# Fitting a Nanobody to a Bacterial Response Regulator

A binder for this site must cover hydrophobic side chains while accommodating the charged groups around them. The target, a two-component system response regulator from Micrococcales (possibly a single domain of it), presents a greasy helical surface bordered by glutamates, an arginine and a loop with exposed backbone. Every statement about binding below is deduced from computed structures, with no experimental measurement behind it.

Target sequence: MADREVELTAREFALLEAFVEHPEQVLSREQLLGMVWDMDFDPGSNVVDVFVRSLRSKIGSERIVTVRGVGYRLRG

Starting nanobody (VHH): QVQLVESGGGLVQAGGSLRLSCAASGRTSSIIIMGWFRQAPGKERESVAAIIPSVGVTHYADSVKGRFTISRDNSKNTVYLQMNSLKPEDTAVYYCAAKSLYNTGPGYESYYWGQGTQVTVSS

Structure prediction before any mutation:
């Protein structure tokens, strides 16, 4: 069970790539938008939050930590 | 540094199967992503499948989804690509690639690459 691979969509995989490339680092929503969506900043967008929720549903909610007022971190 | 050694390529008829292997050696604990890329004559090198071993997640190019499976052994030092239902358009040189946490550079400079293995699918 613990060794079963979970298939992610392209965007979900790219989001997780950003986290694993920055271990133990809290990444802001602005940083994640740039790294994953290659977007100019859009303060009204919640796309990062939507995809973090999707990742949590697939790899376990405990694996991604919300750091209030700062961003998100992959639990080491 | 990390060394990657591919094996398993060859000639196969359409509809057939092949299994590619990539053995990693050296500072393998620094590897955060492993995957397979391919390059057909006259085309750009493209991602085929990738795995993030620490989390156990995978991704596939749309053109191979449902036919190819990437996997790893328990040591996380060897990655496999099981290729089923092969088509002539899968003909390419297949490269194993790994991204290391400590080899930070732009683009492909942050990756270690194998030498490539030819896969040829005849109709």
């Amino acid at each position: 069970m613990a060794d079963r691979e979970v298939e992610l969509t392209a965007r979900e995989f790219a989001l997780l790539e950003a986290f694993v490339e920055h271990p133990e680092q809290v990444l802001s929503r602005e940083q994640l938008l740039g790294m994953v969506w290659d977007m100019d900043f859009d303060p009204g967008s919640n796309v990062v939050d939507v995809f973090v929720r999707s990742l949590r549903s697939k790899i376990g909610s405990e694996r991604i930590v919300t750091v209030r007022g700062v961003g998100y971190r992959l639990r080491g | 540094q990390v060394q990657l050694v591919e094996s398993g390529g060859g000639l196969v008829q359409a509809g057939g199967s092949l299994r590619l292997s990539c053995a990693a050696s050296g500072r393998t604990s620094s590897i955060i992503i492993m995957g397979w890329f391919r390059q057909a004559p006259g085309k750009e090198r493209e991602s085929v499948a990738a795995i993030i071993p620490s989390v156990g997640v995978t991704h596939y190019a749309d053109s191979v989804k449902g036919r190819f499976t990437i996997s790893r052994d328990n040591s996380k030092n060897t990655v496999y690509l099981q290729m089923n239902s092969l088509k002539p358009e899968d003909t390419a040189v297949y490269y194993c690639a790994a991204k290391s946490l400590y080899n930070t550079g732009p683009g492909y400079e942050s990756y270690y690459w194998g030498q490539g293995t030819q896969v040829t699918v005849s109709s």

Residues are numbered sequentially along each chain, not by an antibody scheme. In the starting model, the nanobody's CDR2 loop covers the target's Phe13 and Leu16 and forms backbone hydrogen bonds with target Val6 and Leu8. CDR1 and CDR3 lie near target Glu17, Val20 and Glu21.

All swaps are in the nanobody. Each mutant is made from and compared with the parent sequence, meaning the best design so far.

## Mutant 1

Valine 55 to aspartate (CDR2) with tyrosine 108 to aspartate (CDR3) is predicted to be strongly deleterious. No reliable complex emerges. The parent's Val55 rests against target Leu16, Ile59 and Arg63, whereas its Tyr108 has no steady partner. Although aspartate could pair with arginine, placing its short, charged side chain among hydrophobic groups may be costly.

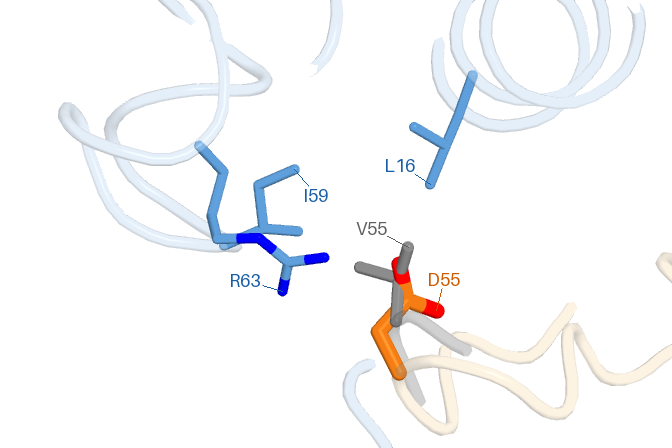
Valine 55 to aspartate, overlaid on the parent's pose near target Leu16, Ile59 and Arg63, with the old side chain gray, the new one orange and target residues blue. The close-ups each come from a single predicted structure, whose polar contacts are dashed; the discussion ignores those that don't recur across predictions.

## Mutant 2

Predicted binding is much weaker with valine 55 to serine, valine 57 to isoleucine and tyrosine 102 to serine, and the binding mode becomes uncertain. In CDR2, the parent's Val57 nestles among target Leu8, Phe13 and Leu16. Isoleucine may crowd that space while serine removes hydrophobic surface at 55. The nanobody's Tyr102, in CDR3, has no stable contact to lose.

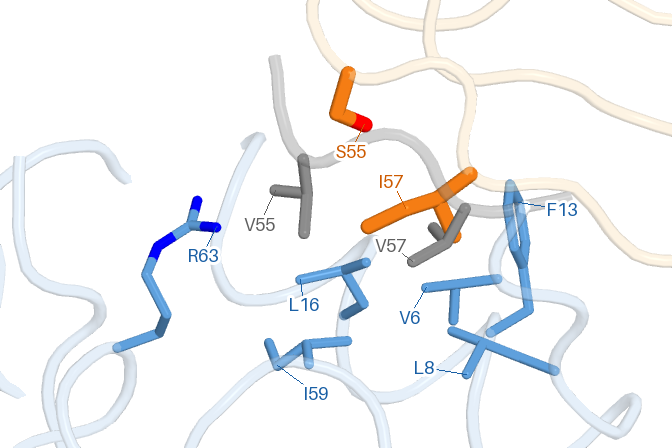
Valine 57 to isoleucine and valine 55 to serine, with target Leu8, Phe13, Leu16 and Arg63.

## Mutant 3

The calculation strongly disfavors valine 57 to tyrosine plus threonine 58 to glutamate, and yields no trustworthy placement. A ring may be too large for valine's niche. The parent's Thr58, also in CDR2, bonds to the target backbone and lies against target Glu5, so a glutamate here could be repelled.

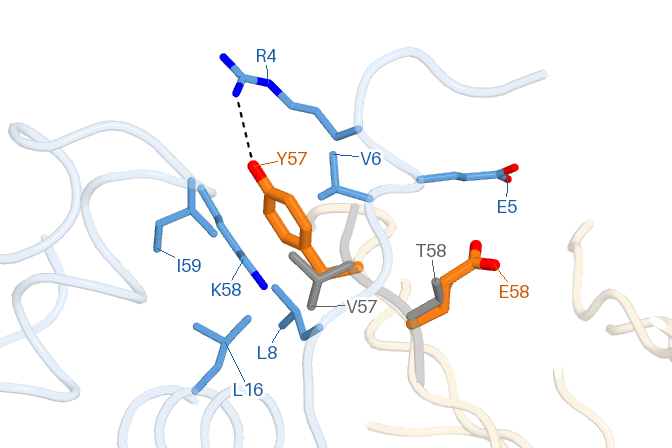
Valine 57 to tyrosine and threonine 58 to glutamate, near target Glu5, Val6, Leu8 and Leu16.

## Mutant 4

Together, serine 54 to glycine, glycine 56 to arginine and leucine 101 to arginine are predicted to be deleterious. In CDR2, Gly54 gains a backbone hydrogen bond to target Arg63, which serine only grazes. The new Arg56 reaches target Asp3 and preserves the backbone bond to Val6. However, CDR3's Arg101 gives up leucine's contact with target Pro23, and nanobody Val55 leaves target Ile59. The polar gains apparently do not repay the lost packing.

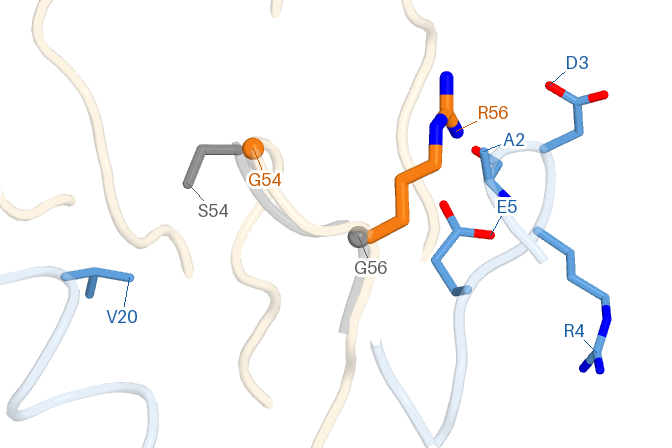
Glycine 56 to arginine and serine 54 to glycine, with target Asp3, Glu5 and Val20.

## Mutant 5

Alanine 50 to glycine with lysine 99 to aspartate makes predicted binding far weaker, leaving no dependable model of the complex. In the parent, CDR2's Ala50 touches target Phe13, and CDR3's Lys99 forms a salt bridge with target Glu21. The swaps remove a methyl group and probably turn an attraction into a repulsion.

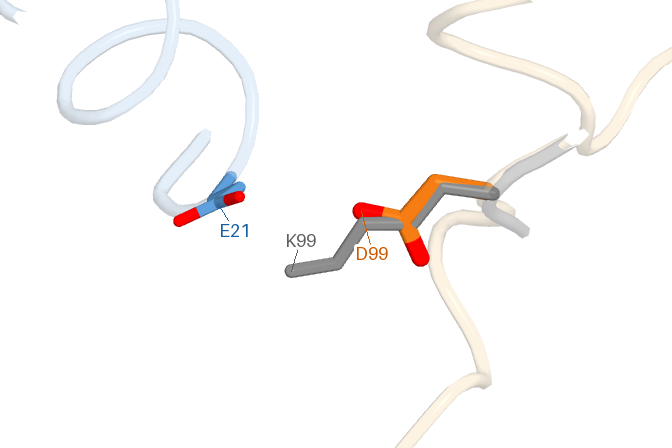
Lysine 99 to aspartate, superimposed on the parent's pose beside target Glu21.

## Mutant 6

The combination of isoleucine 32 to valine, alanine 50 to glycine and glycine 56 to alanine is heavily disfavored by the calculation. CDR1's shorter Val32 keeps target Val20 but loses Glu21, and Gly50 scarcely reaches target Phe13. The new Ala56 retains its backbone bond and meets target Glu5. Elsewhere, nanobody Val55 parts from target Ile59, and nanobody His59 loses its hydrogen bond to the target's Leu8 backbone. Trimming side chains seems to loosen the fit.

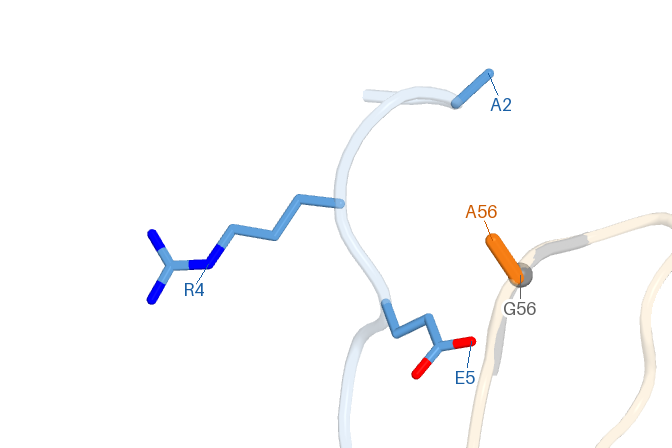
Glycine 56 to alanine, beside target Ala2, Arg4 and Glu5.

## Mutant 7

Valine 57 to arginine and leucine 101 to lysine are jointly predicted to be very deleterious. The nanobody finds no well-defined position. Both swaps put charge where the parent offers hydrocarbon, against target Leu8, Phe13 and Leu16 in the first case and Pro23 in the second. Shielding a charge from water without a partner is usually expensive.

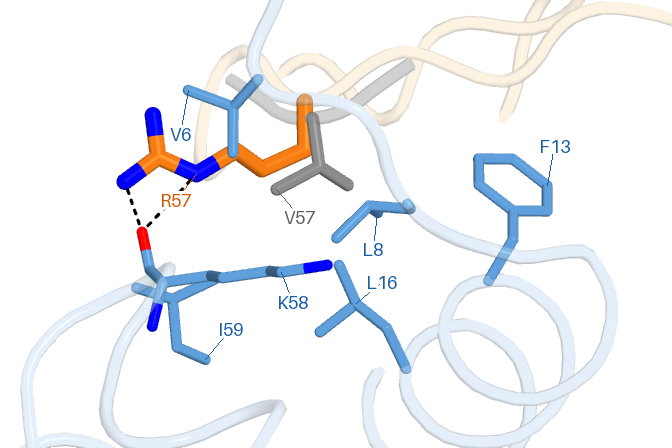
Valine 57 to arginine, among target Leu8, Phe13, Leu16 and Ile59.

## Mutant 8

The calculation favors alanine 50 to leucine, isoleucine 52 to methionine and leucine 101 to isoleucine, and this mutant becomes the parent sequence. Leu50 brings a larger side chain to target Phe13. Its CDR2 neighbor Met52 keeps target Phe13, Leu16 and Glu17 but releases Val20, while Ile101 stays against target Pro23.

Nanobody Ile33 now also reaches Phe13, and nanobody His59 gains contact with target Thr9 and a hydrogen bond to the Ala10 backbone. In exchange, nanobody Ile32 leaves target Glu21, and Val55 draws back from target Leu16 and Ile59. Fuller enclosure of Phe13 plausibly explains the gain, though no single swap can claim it.

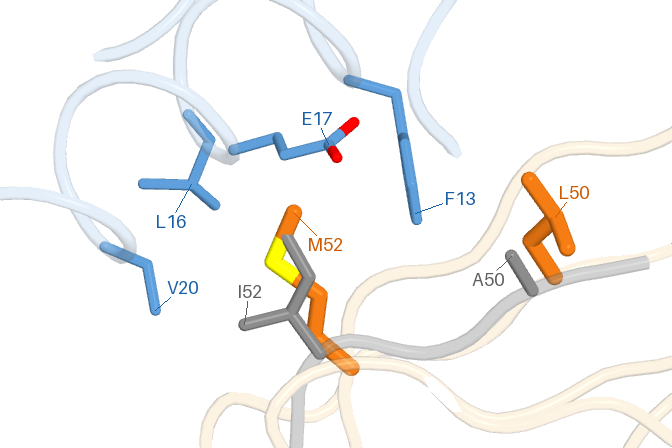
Isoleucine 52 to methionine and alanine 50 to leucine, with target Phe13, Leu16, Glu17 and Val20.

## Mutant 9

With leucine 50 to tyrosine, isoleucine 51 to valine and valine 55 to asparagine, all in CDR2, predicted binding is much weaker. The complex cannot be placed with confidence. In the parent, these positions face target Phe13, Glu5 and the Leu16 and Arg63 patch, respectively. A small polar amide may suit that patch poorly, but the three effects cannot be separated.

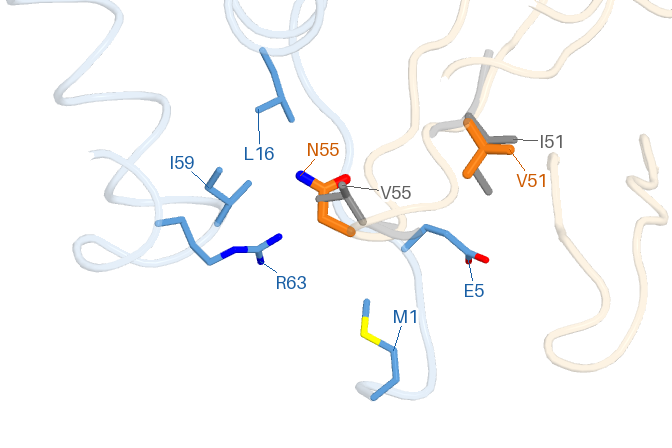
Valine 55 to asparagine and isoleucine 51 to valine, laid onto the parent's pose near target Glu5, Leu16 and Arg63.

## Mutant 10

Valine 55 to glutamate, valine 57 to glycine and threonine 104 to serine give weaker predicted binding. Glu55 improves on valine's faint contacts, lying along target Leu16 and Val20 and forming a salt bridge with Arg63. New hydrogen bonds also reach the target backbone at Ala2 and Val6. But Gly57 largely vacates the niche by target Leu8, Phe13 and Leu16, and CDR3's Ser104 loses threonine's contact with target Glu21. The emptied niche may cost more than the salt bridge returns.

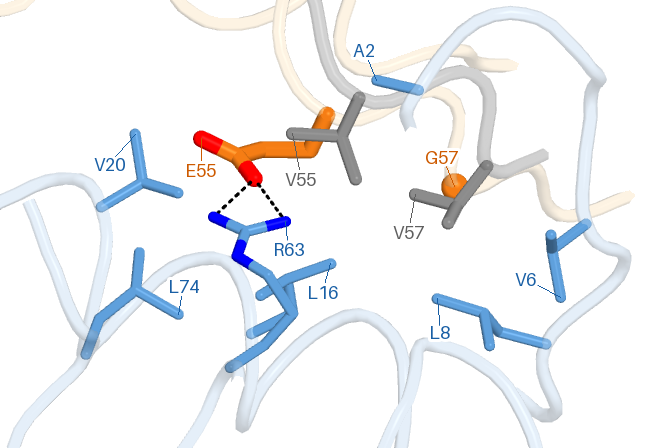
Valine 57 to glycine and valine 55 to glutamate, with target Leu8, Leu16, Val20 and Arg63.

## Mutant 11

Isoleucine 51 to leucine with valine 57 to isoleucine is disfavored by the calculation. The nanobody shifts. Leu51 meets target Asp3 instead of Glu5, and Ile57 trades target Leu8 and Phe13 for Val6 and Ile59. Although nanobody Val55 gains contacts with target Val20 and Arg63, the backbone pairing of Gly56 with target Val6, and of Thr58 with target Leu8, is lost. Even conservative swaps can evidently disturb the alignment.

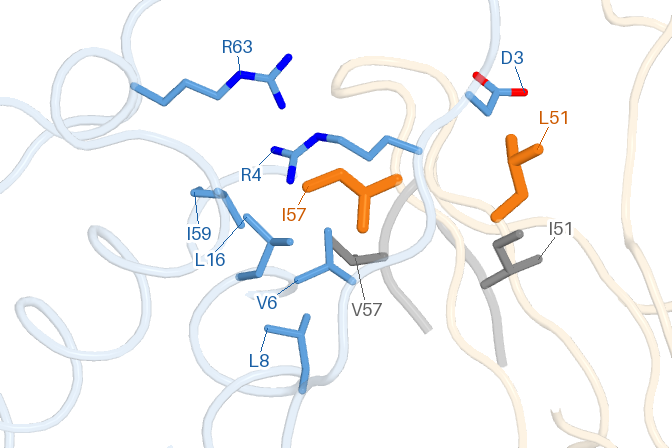
Valine 57 to isoleucine and isoleucine 51 to leucine, near target Asp3, Val6, Leu16 and Ile59.

## Mutant 12

Leucine 50 to tyrosine with valine 55 to tyrosine is predicted to be beneficial, and both swaps pass into the parent sequence. Tyr50 maintains the contact with target Phe13, now with an aromatic ring. Tyr55 spans target Leu16, Val20 and Arg63, a surface valine hardly reaches, while nanobody Ile51 slips away from target Glu5. Tyrosine probably suits this patch because its ring can cover both aliphatic groups and arginine. Since Tyr50 also occurs in mutant 9, the swaps accompanying it matter.

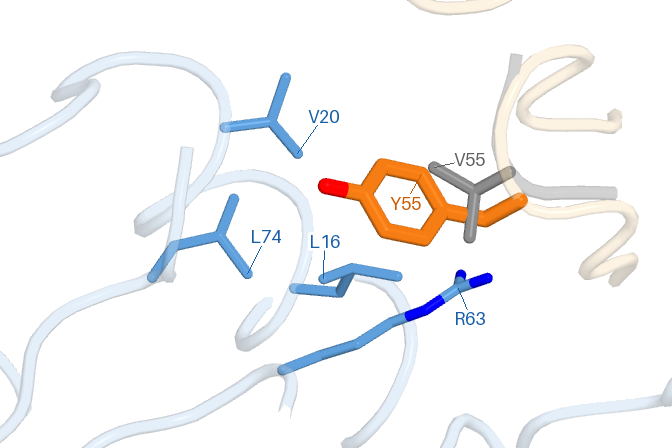
Valine 55 to tyrosine, with target Leu16, Val20, Arg63 and Leu74.

## Mutant 13

Predicted binding is weaker after isoleucine 33 to tyrosine, tyrosine 55 to tryptophan and threonine 58 to isoleucine. CDR1's Tyr33 keeps target Phe13 and Glu17 and adds a hydrogen bond to the latter. Trp55 extends its reach to target Ile59 and Leu74, and Ile58 adds target Glu7 while preserving the backbone pairing. These richer contacts do not explain the result.

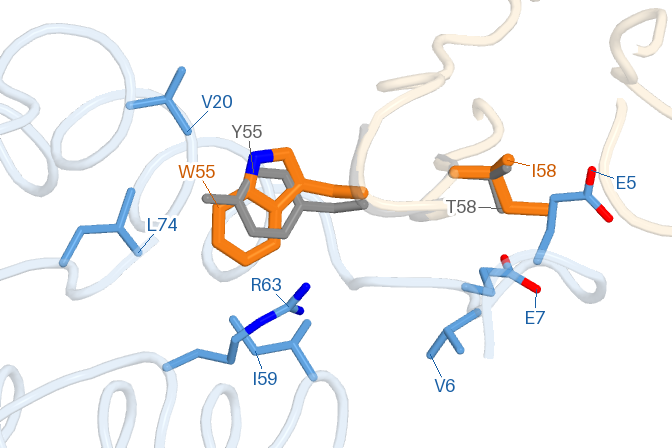
Tyrosine 55 to tryptophan and threonine 58 to isoleucine, with target Glu5, Glu7, Ile59, Arg63 and Leu74.

## Mutant 14

Isoleucine 51 to phenylalanine, tyrosine 55 to threonine and valine 57 to alanine are predicted to be sharply deleterious. Phe51 remains as peripheral as isoleucine. Thr55 keeps target Leu16 but loses Val20 and Arg63, and Ala57 no longer reaches Leu16. Nanobody Met52 picks up target Val20, apparently too little to compensate for two smaller side chains.

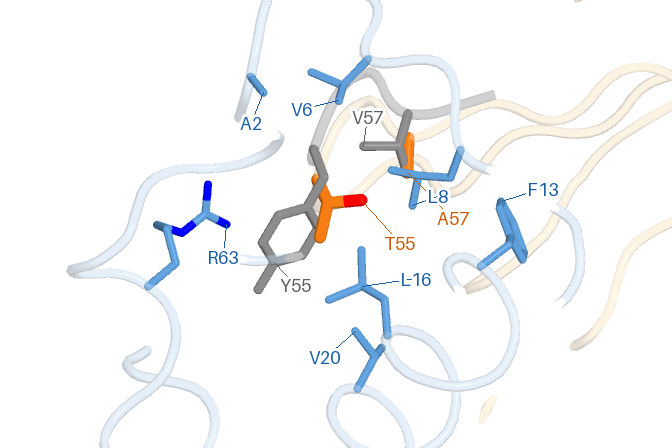
Valine 57 to alanine and tyrosine 55 to threonine, with target Leu8, Phe13, Leu16 and Val20.

## Mutant 15

Isoleucine 33 to valine plus valine 57 to threonine is strongly disfavored by the calculation. The shorter Val33 retains target Phe13 but loses Glu17. Thr57 keeps target Leu8 and Leu16 but loses Phe13. Threonine has nearly valine's shape, so its hydroxyl in these greasy surroundings is a plausible liability.

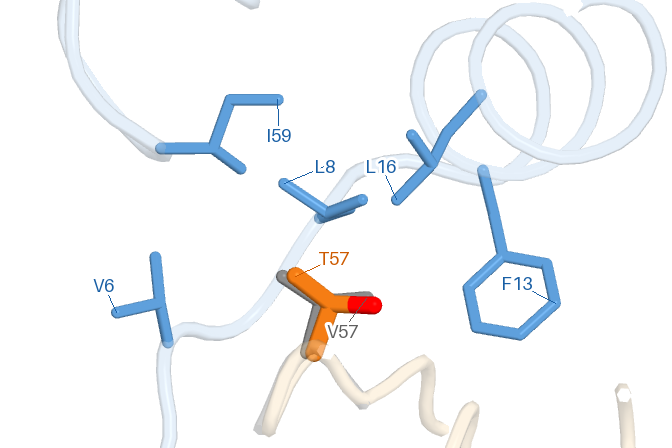
Valine 57 to threonine, among target Leu8, Phe13 and Leu16.

## Mutant 16

Methionine 52 to glutamine, tyrosine 55 to leucine and isoleucine 101 to arginine leave predicted binding far weaker. No convincing complex forms in the model. Glutamine brings a polar amide to methionine's place beside target Phe13 and Leu16, and leucine may not span the patch that tyrosine covers. The parent's Ile101 only brushes target Val20 and Pro23, so it has little contact to lose.

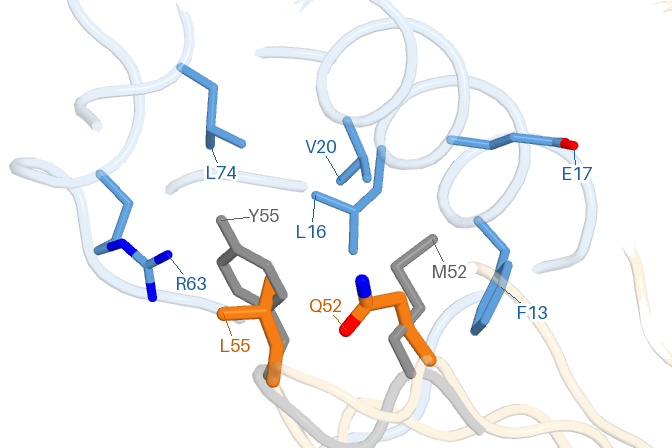
Tyrosine 55 to leucine and methionine 52 to glutamine, with target Phe13, Leu16, Val20 and Arg63.

## Mutant 17

A large deleterious effect is predicted for tyrosine 55 to methionine with valine 57 to isoleucine. Met55 holds only target Leu16, surrendering Val20 and Arg63. Ile57 keeps valine's partners and adds target Val6. The lost ring is the more visible defect, which suggests that hydrophobicity alone is insufficient at 55.

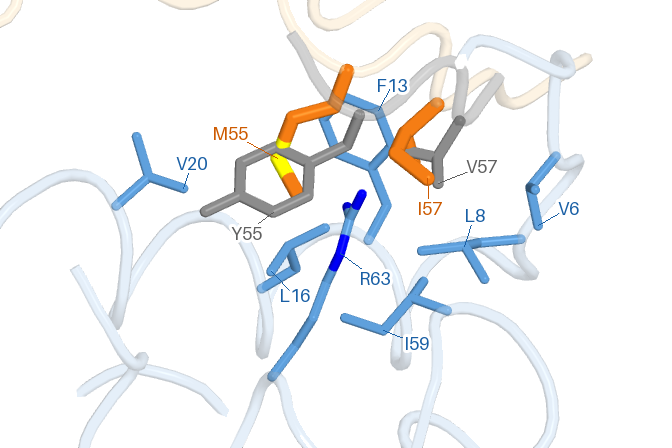
Valine 57 to isoleucine and tyrosine 55 to methionine, with target Val6, Leu16, Val20 and Arg63.

## Mutant 18

The calculation strongly disfavors methionine 52 to isoleucine paired with valine 57 to isoleucine, and the placement becomes unreliable. Both parent residues touch target Phe13 and Leu16. Isoleucine fits at 52 in the starting design, but its branch may be harder to accommodate alongside the two new tyrosines and a larger residue at 57.

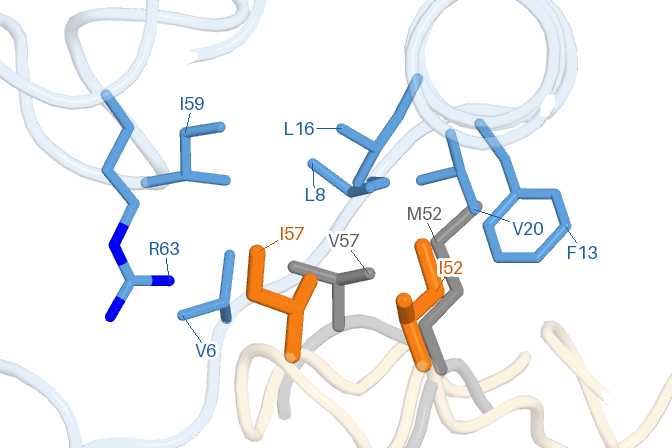
Valine 57 to isoleucine and methionine 52 to isoleucine, near target Leu8, Phe13, Leu16 and Val20.

## Mutant 19

For methionine 52 to isoleucine with tyrosine 55 to serine, predicted binding is much weaker. Again no binding mode is secure. Serine is probably too short to replace the ring across target Leu16, Val20 and Arg63, and isoleucine lacks methionine's flexibility beside target Phe13.

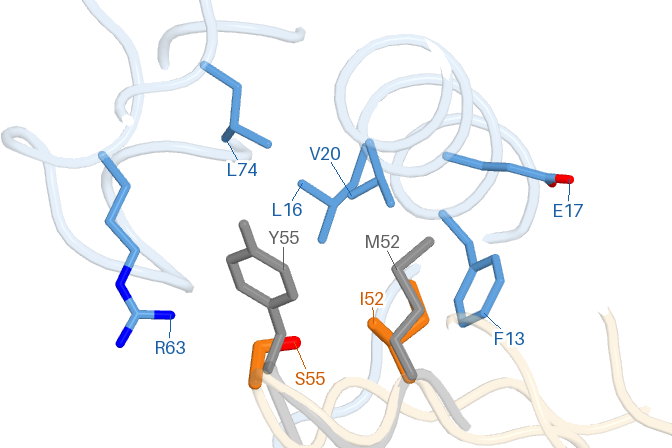
Tyrosine 55 to serine and methionine 52 to isoleucine, overlaid on the parent's pose near target Phe13, Leu16, Val20 and Arg63.

## What this target wants from a binder

The best design overall is mutant 12, which has a confidently modelled interface and stronger predicted binding than the start. Its net swaps are alanine 50 to tyrosine, isoleucine 52 to methionine, valine 55 to tyrosine and leucine 101 to isoleucine.

Final sequence: QVQLVESGGGLVQAGGSLRLSCAASGRTSSIIIMGWFRQAPGKERESVAYIMPSYGVTHYADSVKGRFTISRDNSKNTVYLQMNSLKPEDTAVYYCAAKSIYNTGPGYESYYWGQGTQVTVSS

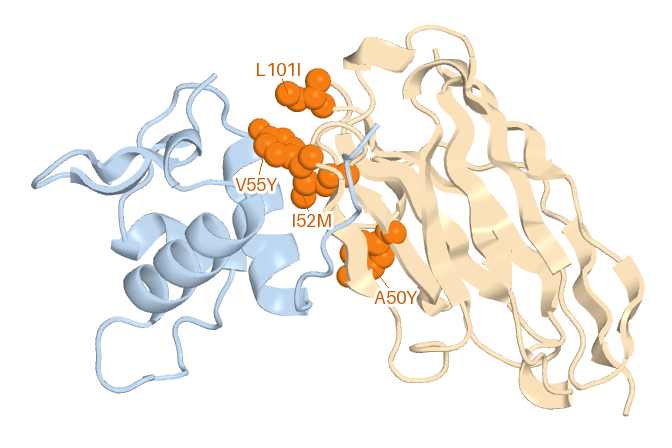
The final complex, with the target pale blue, the nanobody pale orange and side chains that differ from the start as orange spheres.

The predictions favor an interface carried by CDR2. Target Phe13 is best surrounded by hydrophobic groups: a large one at nanobody position 50, flexible methionine at 52, compact valine at 57 and isoleucine at 33. At 55, tyrosine is favored for covering target Leu16, Val20 and Arg63. These preferences are inferred from combinations, since no swap is tested alone.

Around this core, the best model keeps nanobody Gly56 and Thr58 paired with the target backbone at Val6 and Leu8, and nanobody His59 bonded to the backbone at Leu8 and Ala10. Positive charge suits the acidic rim, where framework Lys65 meets target Glu7 and CDR3's Lys99 meets target Glu17 and Glu21.

The calculations argue against short polar residues at 55, glycine at 50, an acid at 99 and, most consistently, changes at 57, where every mutant carrying a larger, smaller or more polar residue is disfavored. Extra hydrogen bonds or salt bridges do not by themselves improve predicted binding. What the predictions favor is close hydrophobic packing that leaves the backbone pairing intact.